The target is a gamma-glutamylcyclotransferase AIG2-like domain-containing protein from Cytophagales; the sequence may be one domain of it.

Target sequence: MEYLFVYGTLLSTFPENPFRLFLEKNTQFVGEAFTYGKLFLVDYYPGLIPNNHHENHKVFGEIVNFNGSLDILAYLDEYEDFNSNDISNSLYIRELKECFLLENNKSFNCHTYIYNKNVDNLKFLTNGRFILR

Starting binder, a nanobody, numbered sequentially along the chain: QVQLVESGGGLVQPGGSLRLSCAASGFIFDTYMLSWVRQAPGEGFEWVSSITGSGIRFDGDSAKGRFTTSRDDAKNTLYLQMSNLQPEDTGVYYCATPAGPIRLAGMNSWGQGTQVTVSS

The predicted pose of the binder on its target:
């Protein structure tokens, strides 16, 4: 059983995103969650960046699970523009990251897409939540 | 500007076949995955199939054994070859891509759709 943390355009709040429809069919919802990190508005989508040493910012999203199919990760990697053979040019890098359910604070190691470009000129979303509108 | 235009729908008898096309423009076609999605009358949207830029296919339950998704990168065209069509396959079929907006594509990431009607 593997876990995925989504915090951007694959959130359940985007039910008409065709690529969310794939996720709904191939995964099960676990719960609303957070992970530690900073959230930036890149363009029409967000980017999660790790906290610096003394920071405790949170990014909020959702955990889903799936039974470990590599095909699901291959799909998501293409959606997120992660190429394991060309990490430096990838838009996101997929890493395992500890995520916590809002309901009970239970933690899971979740596949998470970390933004891999410069954020210096991007808007910091201080509440850690992505809302498109 | 990303544009997707579906065609090839129509009226067909149960057991029949159709080939849908999706003409794409406004993005680098061969680097993006593409999906087919459908909506039956009075229903929500259903994911049908996807194909990656490298040609790896993902088929939903409705597509397995009956539908084949392919892409022709030279023509910037996505295809859905449908066979053994049944009344429950009736609906509007859309193609979609995460190219473009992601910016507004979540709202315009779909074409206008093509109607498939399977009538006994």
């Amino acid at each position: 059983m593997e876990y995925l943390f989504v915090y951007g355009t694959l959130l359940s709040t985007f039910p008409e995103n065709p690529f969310r429809l794939f996720l709904e069919k191939n995964t099960q919802f676990v719960g609303e969650a957070f992970t530690y990190g900073k959230l930036f508005l890149v363009d029409y989508y967000p980017g999660l960046i790790p906290n610096n040493h003394h920071e405790n910012h949170k990014v909020f999203g959702e955990i889903v699970n799936f039974n470990g199919s590599l095909d699901i990760l291959a799909y998501l990697d293409e959606y997120e523009d992660f190429n394991s053979n060309d990490i430096s040019n990838s838009l996101y890098i997929r890493e395992l990251k500890e995520c916590f359910l809002l309901e009970n604070n239970k933690s899971f190691n979740c596949h998470t897409y970390i933004y891999n470009k410069n954020v210096d000129n991007l808007k910091f979303l201080t509440n850690g939540r992505f809302i498109l509108r | 500007q990303v544009q997707l235009v579906e065609s090839g729908g129509g009226l067909v008898q149960p057991g029949g076949s159709l080939r849908l096309s999706c003409a794409a423009s406004g993005f680098i076609f061969d680097t993006y995955m593409l999906s087919w999605v459908r909506q039956a009358p009075g229903e929500g949207f259903e994911w049908v199939s996807s194909i990656t830029g490298s040609g790896i296919r993902f088929d939903g339950d409705s597509a397995k054994g009956r539908f084949t998704t392919s892409r022709d990168d030279a023509k910037n065209t996505l295809y859905l070859q449908m066979s053994n069509l049944q009344p429950e396959d009736t609906g509007v079929y859309y193609c979609a891509t995460p190219a473009g907006p992601i910016r507004l594509a979540g709202m315009n990431s779909w074409g206008q759709g093509t109607q498939v009607t399977v009538s006994s």

Every structure and every affinity change described here is a model's prediction, and no experiment has tested any of them.

## Step 1: T52I + S54L + A96T

The starting nanobody is the first incumbent, the design each new variant must beat. Two of these substitutions fall in CDR2 and one in CDR3. T52 packs against the target's E78, S54 only grazes that same residue, and A96 rests on the target's P18.

Predicted affinity is much lower, and the incumbent stays. The model no longer places the complex with confidence, so the new side chains have no contacts worth reading. All three are bulkier than the residues they replace, and crowding is a possible cause, but the step can't say which of them matters most.

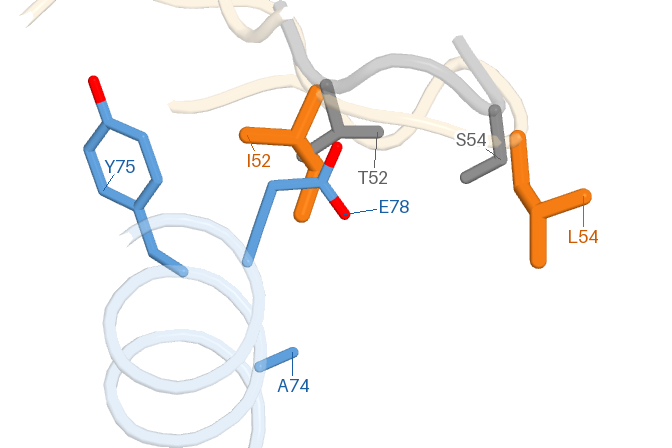
Close-up of T52I and S54L beside the target's A74, Y75 and E78, with the old side chains in gray, the new ones in orange and the target's residues in blue. Throughout, dashed lines are the polar contacts of just the one model drawn; a bond that most other predictions lack is treated as absent in the text.

## Step 2: A96M

A96 is tried again, this time alone and with a longer side chain. In the incumbent its small methyl group sits against the target's P18.

The variant's predicted affinity is much lower, so A96 remains. No reliable pose comes back, and M96 can't be assigned any contacts. Methionine is far larger than alanine, and the likely reading is that this spot beside P18 has little spare room.

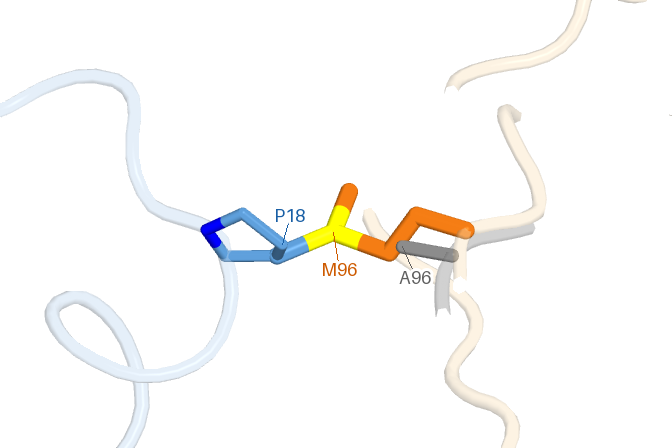
Close-up of A96M beside the target's P18.

## Step 3: S35D + T97D + S109T

S35, in CDR1, lightly touches the target's F19 and Y75. T97, in CDR3, comes near F19 as well. S109, also in CDR3, has no lasting contact with the target.

Again the incumbent holds, with predicted affinity much lower for the variant. Its binding pose is too uncertain to interpret. Two of the substitutions bring negative charge close to target aromatics, which probably costs more than it returns, though the three changes aren't separated here.

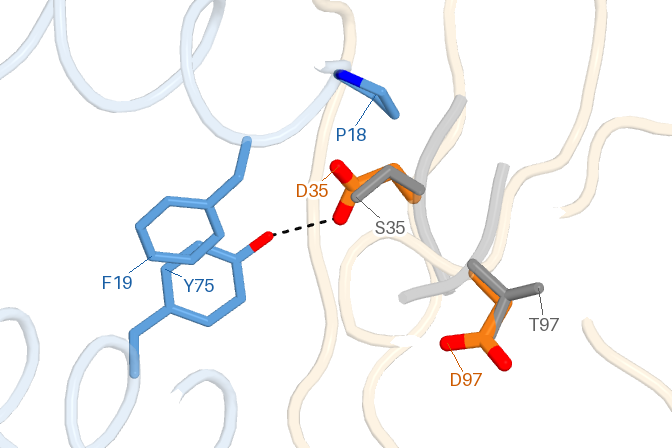
Close-up of S35D and T97D near the target's P18, F19 and Y75.

## Step 4: S50L + I102K

S50 in CDR2 packs on the target's Y75. I102 in CDR3 makes only a passing contact with the target's Y44.

This pair also sends predicted affinity much lower, and neither substitution is kept. The model has no trustworthy placement for L50 or K102. One change adds bulk beside Y75 and the other swaps a greasy side chain for a charged one; either could be harmful, and the step doesn't tell them apart.

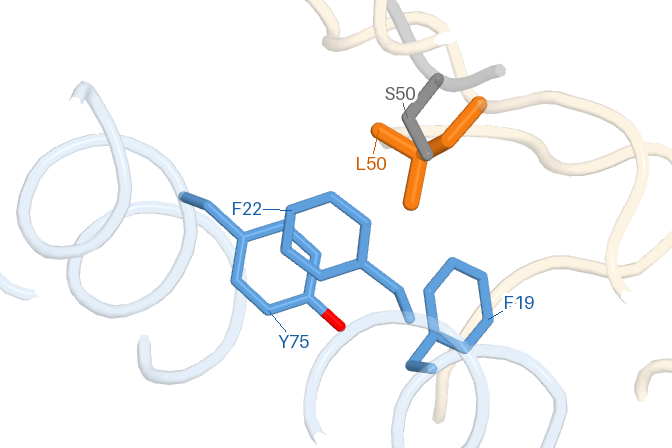
Close-up of S50L near the target's F19, F22 and Y75.

## Step 5: S35Y

Position 35 returns on its own. The serine there is small and brushes the target's F19 and Y75.

With tyrosine in its place, predicted affinity is much lower and the incumbent is unchanged. The complex isn't confidently modelled, so whatever Y35 touches is unknown. Tyrosine can suit an aromatic neighborhood in principle, but it is much larger than serine, and size is the likelier problem.

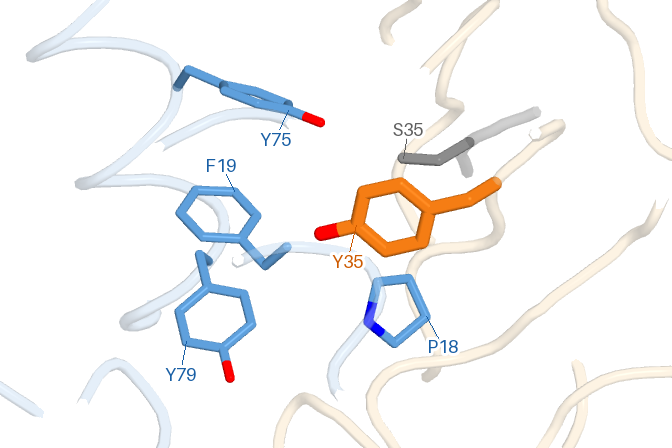
Close-up of S35Y near the target's P18, F19, Y75 and Y79.

## Step 6: Y32L + F58Y

Y32 in CDR1 comes only marginally close to the target's E78. F58 in CDR2 is much more engaged, packing on the target's F22, D71 and Y75.

Predicted affinity is lower, a plain drop but a smaller one than in the earlier steps. The incumbent stays. The pose is again unreliable, so the contacts offer no explanation, and the loss can't be pinned on either substitution.

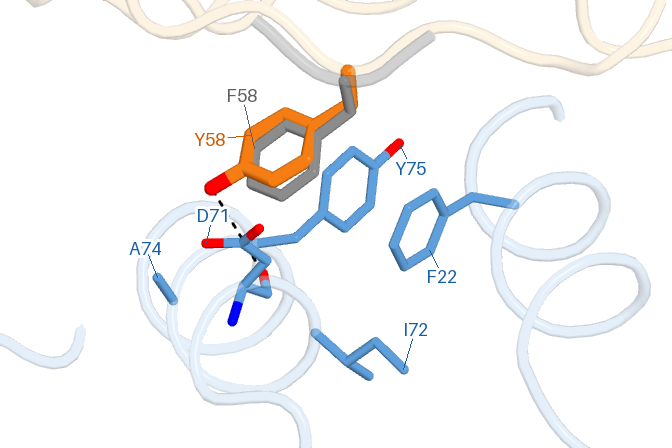
Close-up of F58Y near the target's F22, D71, I72, A74 and Y75.

## Step 7: T52E + F58D

Both substitutions put an acid in CDR2. T52 packs on the target's E78, while F58 lies against F22, D71 and Y75.

The result is a much lower predicted affinity, and T52 and F58 both remain. No confident complex is found. The likely reason is charge: each new acid would sit near an acidic target residue, E78 in one case and D71 in the other, and like charges repel.

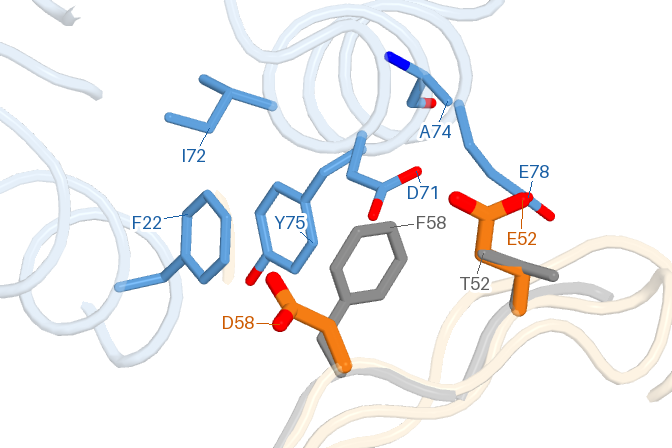
Close-up of F58D and T52E, the variant laid onto the earlier design's pose, with the target's F22, D71, I72, A74, Y75 and E78.

## Step 8: A99K + R103W + N108V

All three positions are in CDR3. R103 makes slight contact with the target's Y44; A99 and N108 have no steady contact.

Here predicted affinity is higher, and the variant becomes the incumbent, carrying K99, W103 and V108 forward. W103 now packs on the target's Y45, Y79, E80 and D81, while K99 and V108 still touch nothing steadily. In CDR2, T52 gains Y75, I56 gains D71 and F58 gains I72. Tryptophan's broad aromatic surface plausibly helps, but the three substitutions arrive together and the credit stays shared.

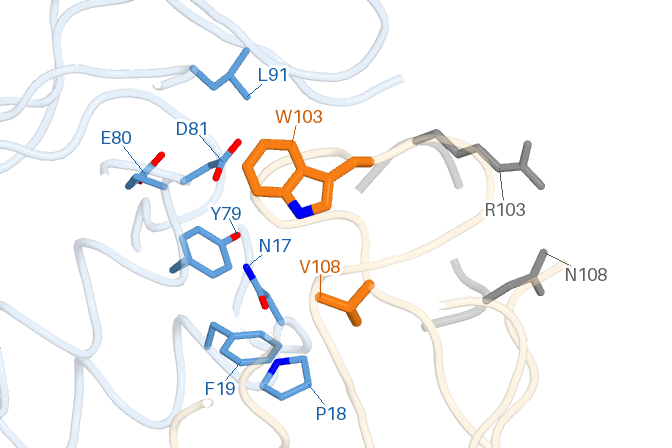
Close-up of R103W and N108V, the old binder laid onto the new pose, with the target's N17, P18, F19, Y79, E80, D81 and L91.

## Step 9: I56N + P98F

I56 in CDR2 packs on the target's D71. P98 in CDR3 sits against two target aromatics, F19 and Y79.

Predicted affinity is much lower than the incumbent's, so I56 and P98 stay. The model loses its confident pose, leaving N56 and F98 without readable contacts. Phenylalanine is bulkier than proline and may not fit between the loop and the target, but the asparagine change could contribute just as well.

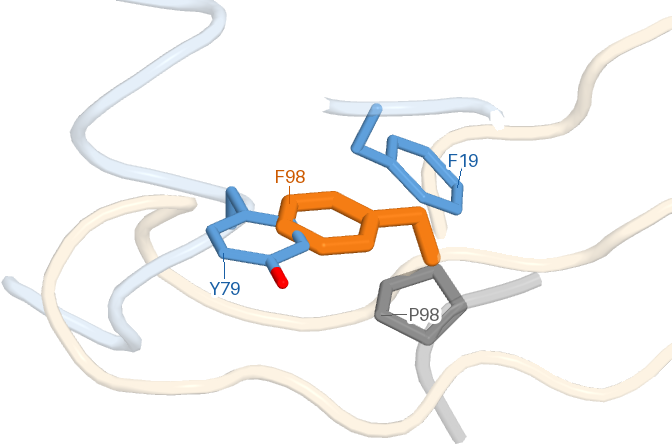
Close-up of P98F, the variant laid onto the earlier design's pose, with the target's F19 and Y79.

## Step 10: G100L

This single substitution is in CDR3, at a glycine with no steady contact to the target.

Predicted affinity is higher, and L100 joins the incumbent. The leucine itself still makes no steady contact. The change shows up at its neighbor W103, which now also packs on the target's N17 and P18. Leucine is less flexible than glycine, so it may help the loop hold a shape that favors W103; that effect would be indirect.

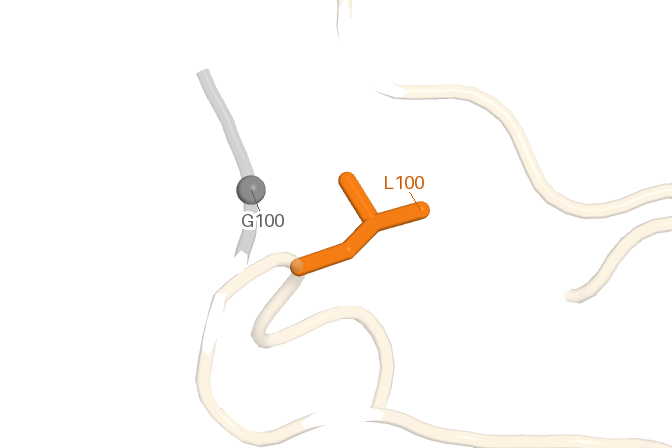
Close-up of G100L, where no target residue is close enough to be drawn.

## Step 11: F58Y

The tyrosine from step 6 is tried without its partner. In the current incumbent, F58 packs on the target's F22, D71, I72 and Y75.

On this background, predicted affinity is much lower, and F58 is retained. This time the pose can be read. Y58 keeps F22 and Y75 and its side chain hydrogen-bonds to the backbone of Y75, but its packing on D71 and I72 is gone. Nearby, S50 gains a hydrogen bond to Y75, T52 trades Y75 for E78, and P98 gains a backbone hydrogen bond to Y44. The backbone hydrogen bonds from M33 and G53 to E78 disappear. The extra polar hydroxyl seems not to repay the lost contacts.

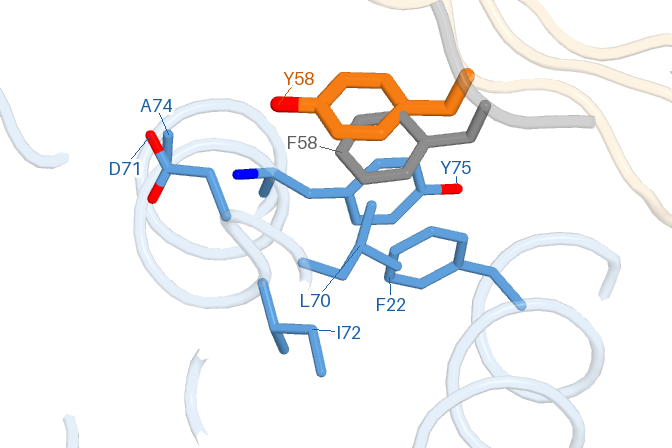
Close-up of F58Y near the target's F22, L70, D71, I72, A74 and Y75.

## Step 12: T52L + M107N

T52 in CDR2 packs on the target's Y75 in the incumbent. M107 in CDR3 has no steady target contact.

Predicted affinity is higher, and both L52 and N107 are carried forward. L52 packs on the target's A74, Y75 and E78, whereas N107 remains out of contact. S35 now packs on F19, and L104 on T9. Some contacts go: M33's backbone hydrogen bond to E78, F58's packing on I72 and W103's on T9. Leucine's larger nonpolar side chain likely covers more of the target, though N107 can't be ruled out as a contributor.

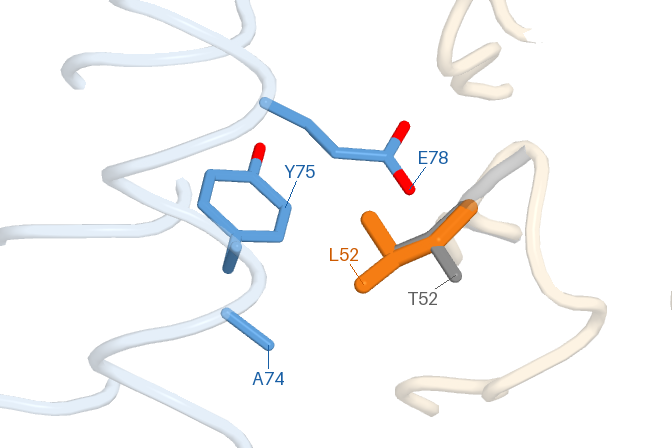
Close-up of T52L near the target's A74, Y75 and E78.

## Step 13: F58V

F58, in CDR2, now packs on the target's F22, D71 and Y75. Valine is also nonpolar, but smaller and not aromatic.

Predicted affinity is much lower, and the incumbent keeps its phenylalanine. V58 holds on to F22 alone, losing D71 and Y75. The shorter side chain probably can't cover the same surface.

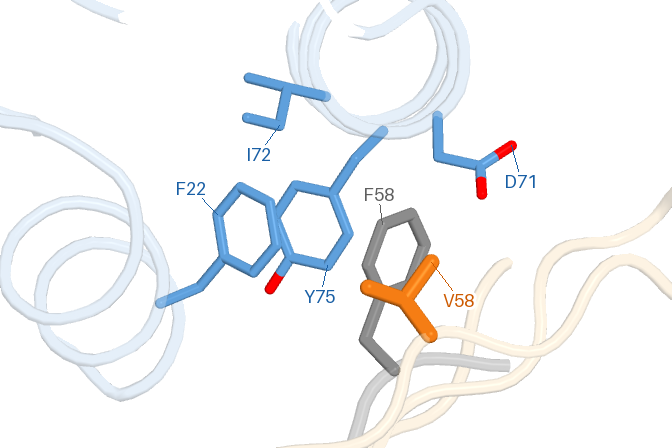
Close-up of F58V near the target's F22, D71, I72 and Y75.

## Step 14: S50G + P101K

S50 in CDR2 packs on the target's Y75, and P101 in CDR3 packs on the target's Y44.

The incumbent survives this step too, because the variant's predicted affinity is much lower. G50 has no steady contact, and K101 just skims Y44. W47 shifts toward P18, F19 and Y75 but leaves K25, while V37 loses P18 and F45 loses E16. Glycine has no side chain with which to replace serine's contact, a likely part of the loss; the share due to lysine is unknown.

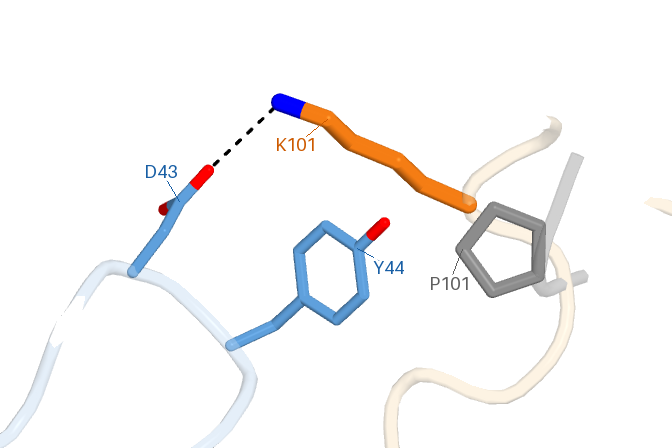
Close-up of P101K near the target's D43 and Y44.

## Step 15: L52F

L52, which entered in step 12, packs on the target's A74, Y75 and E78. Here it alone is replaced, by an aromatic residue.

Predicted affinity is much lower, and L52 stays. The contacts don't explain why: F52 packs on the same three residues, S50 gains a hydrogen bond to Y75, D61 forms a salt bridge with K25, and P98 adds a backbone hydrogen bond to Y44. Phenylalanine's different size and shape may carry a cost that a list of contacts doesn't show.

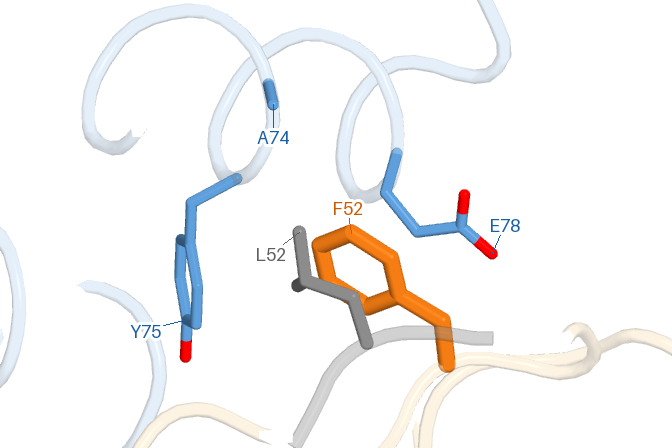
Close-up of L52F near the target's A74, Y75 and E78.

## Step 16: T31I + L52D + G53N

T31 in CDR1 lightly touches the target's E78. L52 packs on A74, Y75 and E78, and the backbone of G53 hydrogen-bonds to E78.

Predicted affinity is much lower, and none of the three is adopted. The model can't settle on a pose. D52 would put a negative charge near E78, a likely source of repulsion, but T31I and G53N may also play a part.

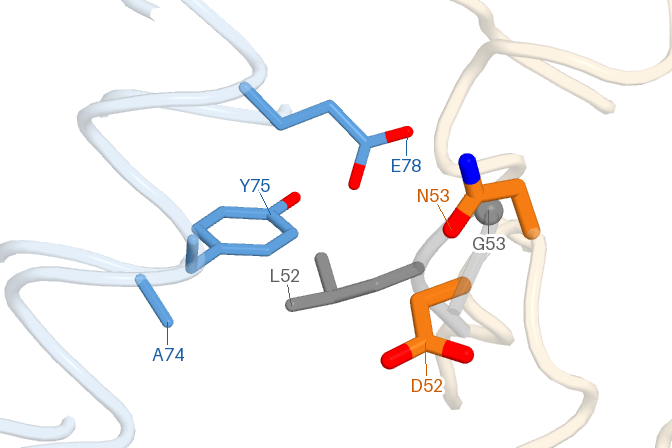
Close-up of L52D and G53N near the target's A74, Y75 and E78.

## The final incumbent

The best design is the one from step 12. It differs from the start by T52L, A99K, G100L, R103W, M107N and N108V, and its predicted affinity is much higher than the starting design's.

Final binder sequence: QVQLVESGGGLVQPGGSLRLSCAASGFIFDTYMLSWVRQAPGEGFEWVSSILGSGIRFDGDSAKGRFTTSRDDAKNTLYLQMSNLQPEDTGVYYCATPKLPIWLAGNVSWGQGTQVTVSS

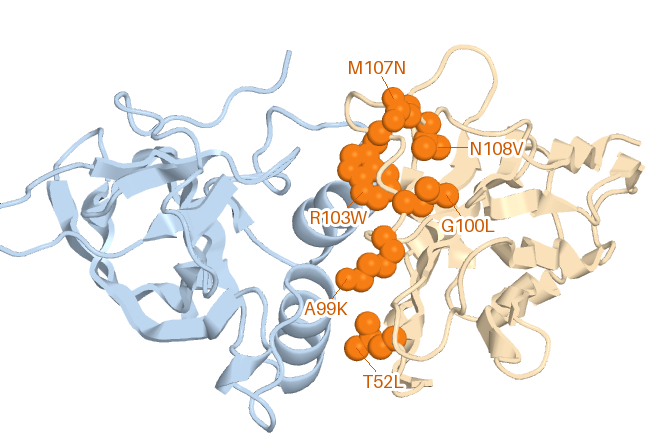
The whole final complex, with the target in pale blue, the binder in pale orange and the side chains that differ from the start as orange spheres.

## What this target wants from a binder

The predictions favor a mostly nonpolar binder surface against the target's P18, F19, L21, F22 and Y75, with care taken around its acidic D71 and E78.

In CDR2, position 58 is best left as phenylalanine: tyrosine and valine each lower predicted affinity when tested alone. Position 52 favors leucine, though it arrived with M107N. Phenylalanine fails there alone, and acids fail there in combinations, so negative charge near E78 is best avoided.

Small residues suit the tight places. Serine at 35 and alanine at 96 both lose badly to one large replacement tested alone. Serine at 50 also looks worth keeping, although leucine and glycine were each tried there with a second change.

In CDR3, tryptophan at 103 reaches the target's E16, N17, P18 and F19 in the final model, but it came in with two other substitutions. L100 helps on its own without touching the target, so loop residues behind the interface deserve attention. P98 and P101 make useful-looking contacts with F19 and Y79, and with Y44; their replacements failed only in pairs, which leaves their individual weight open.

Finally, contacts are a guide and not a guarantee: F52 keeps all of L52's and the design gains others, yet its predicted affinity falls sharply.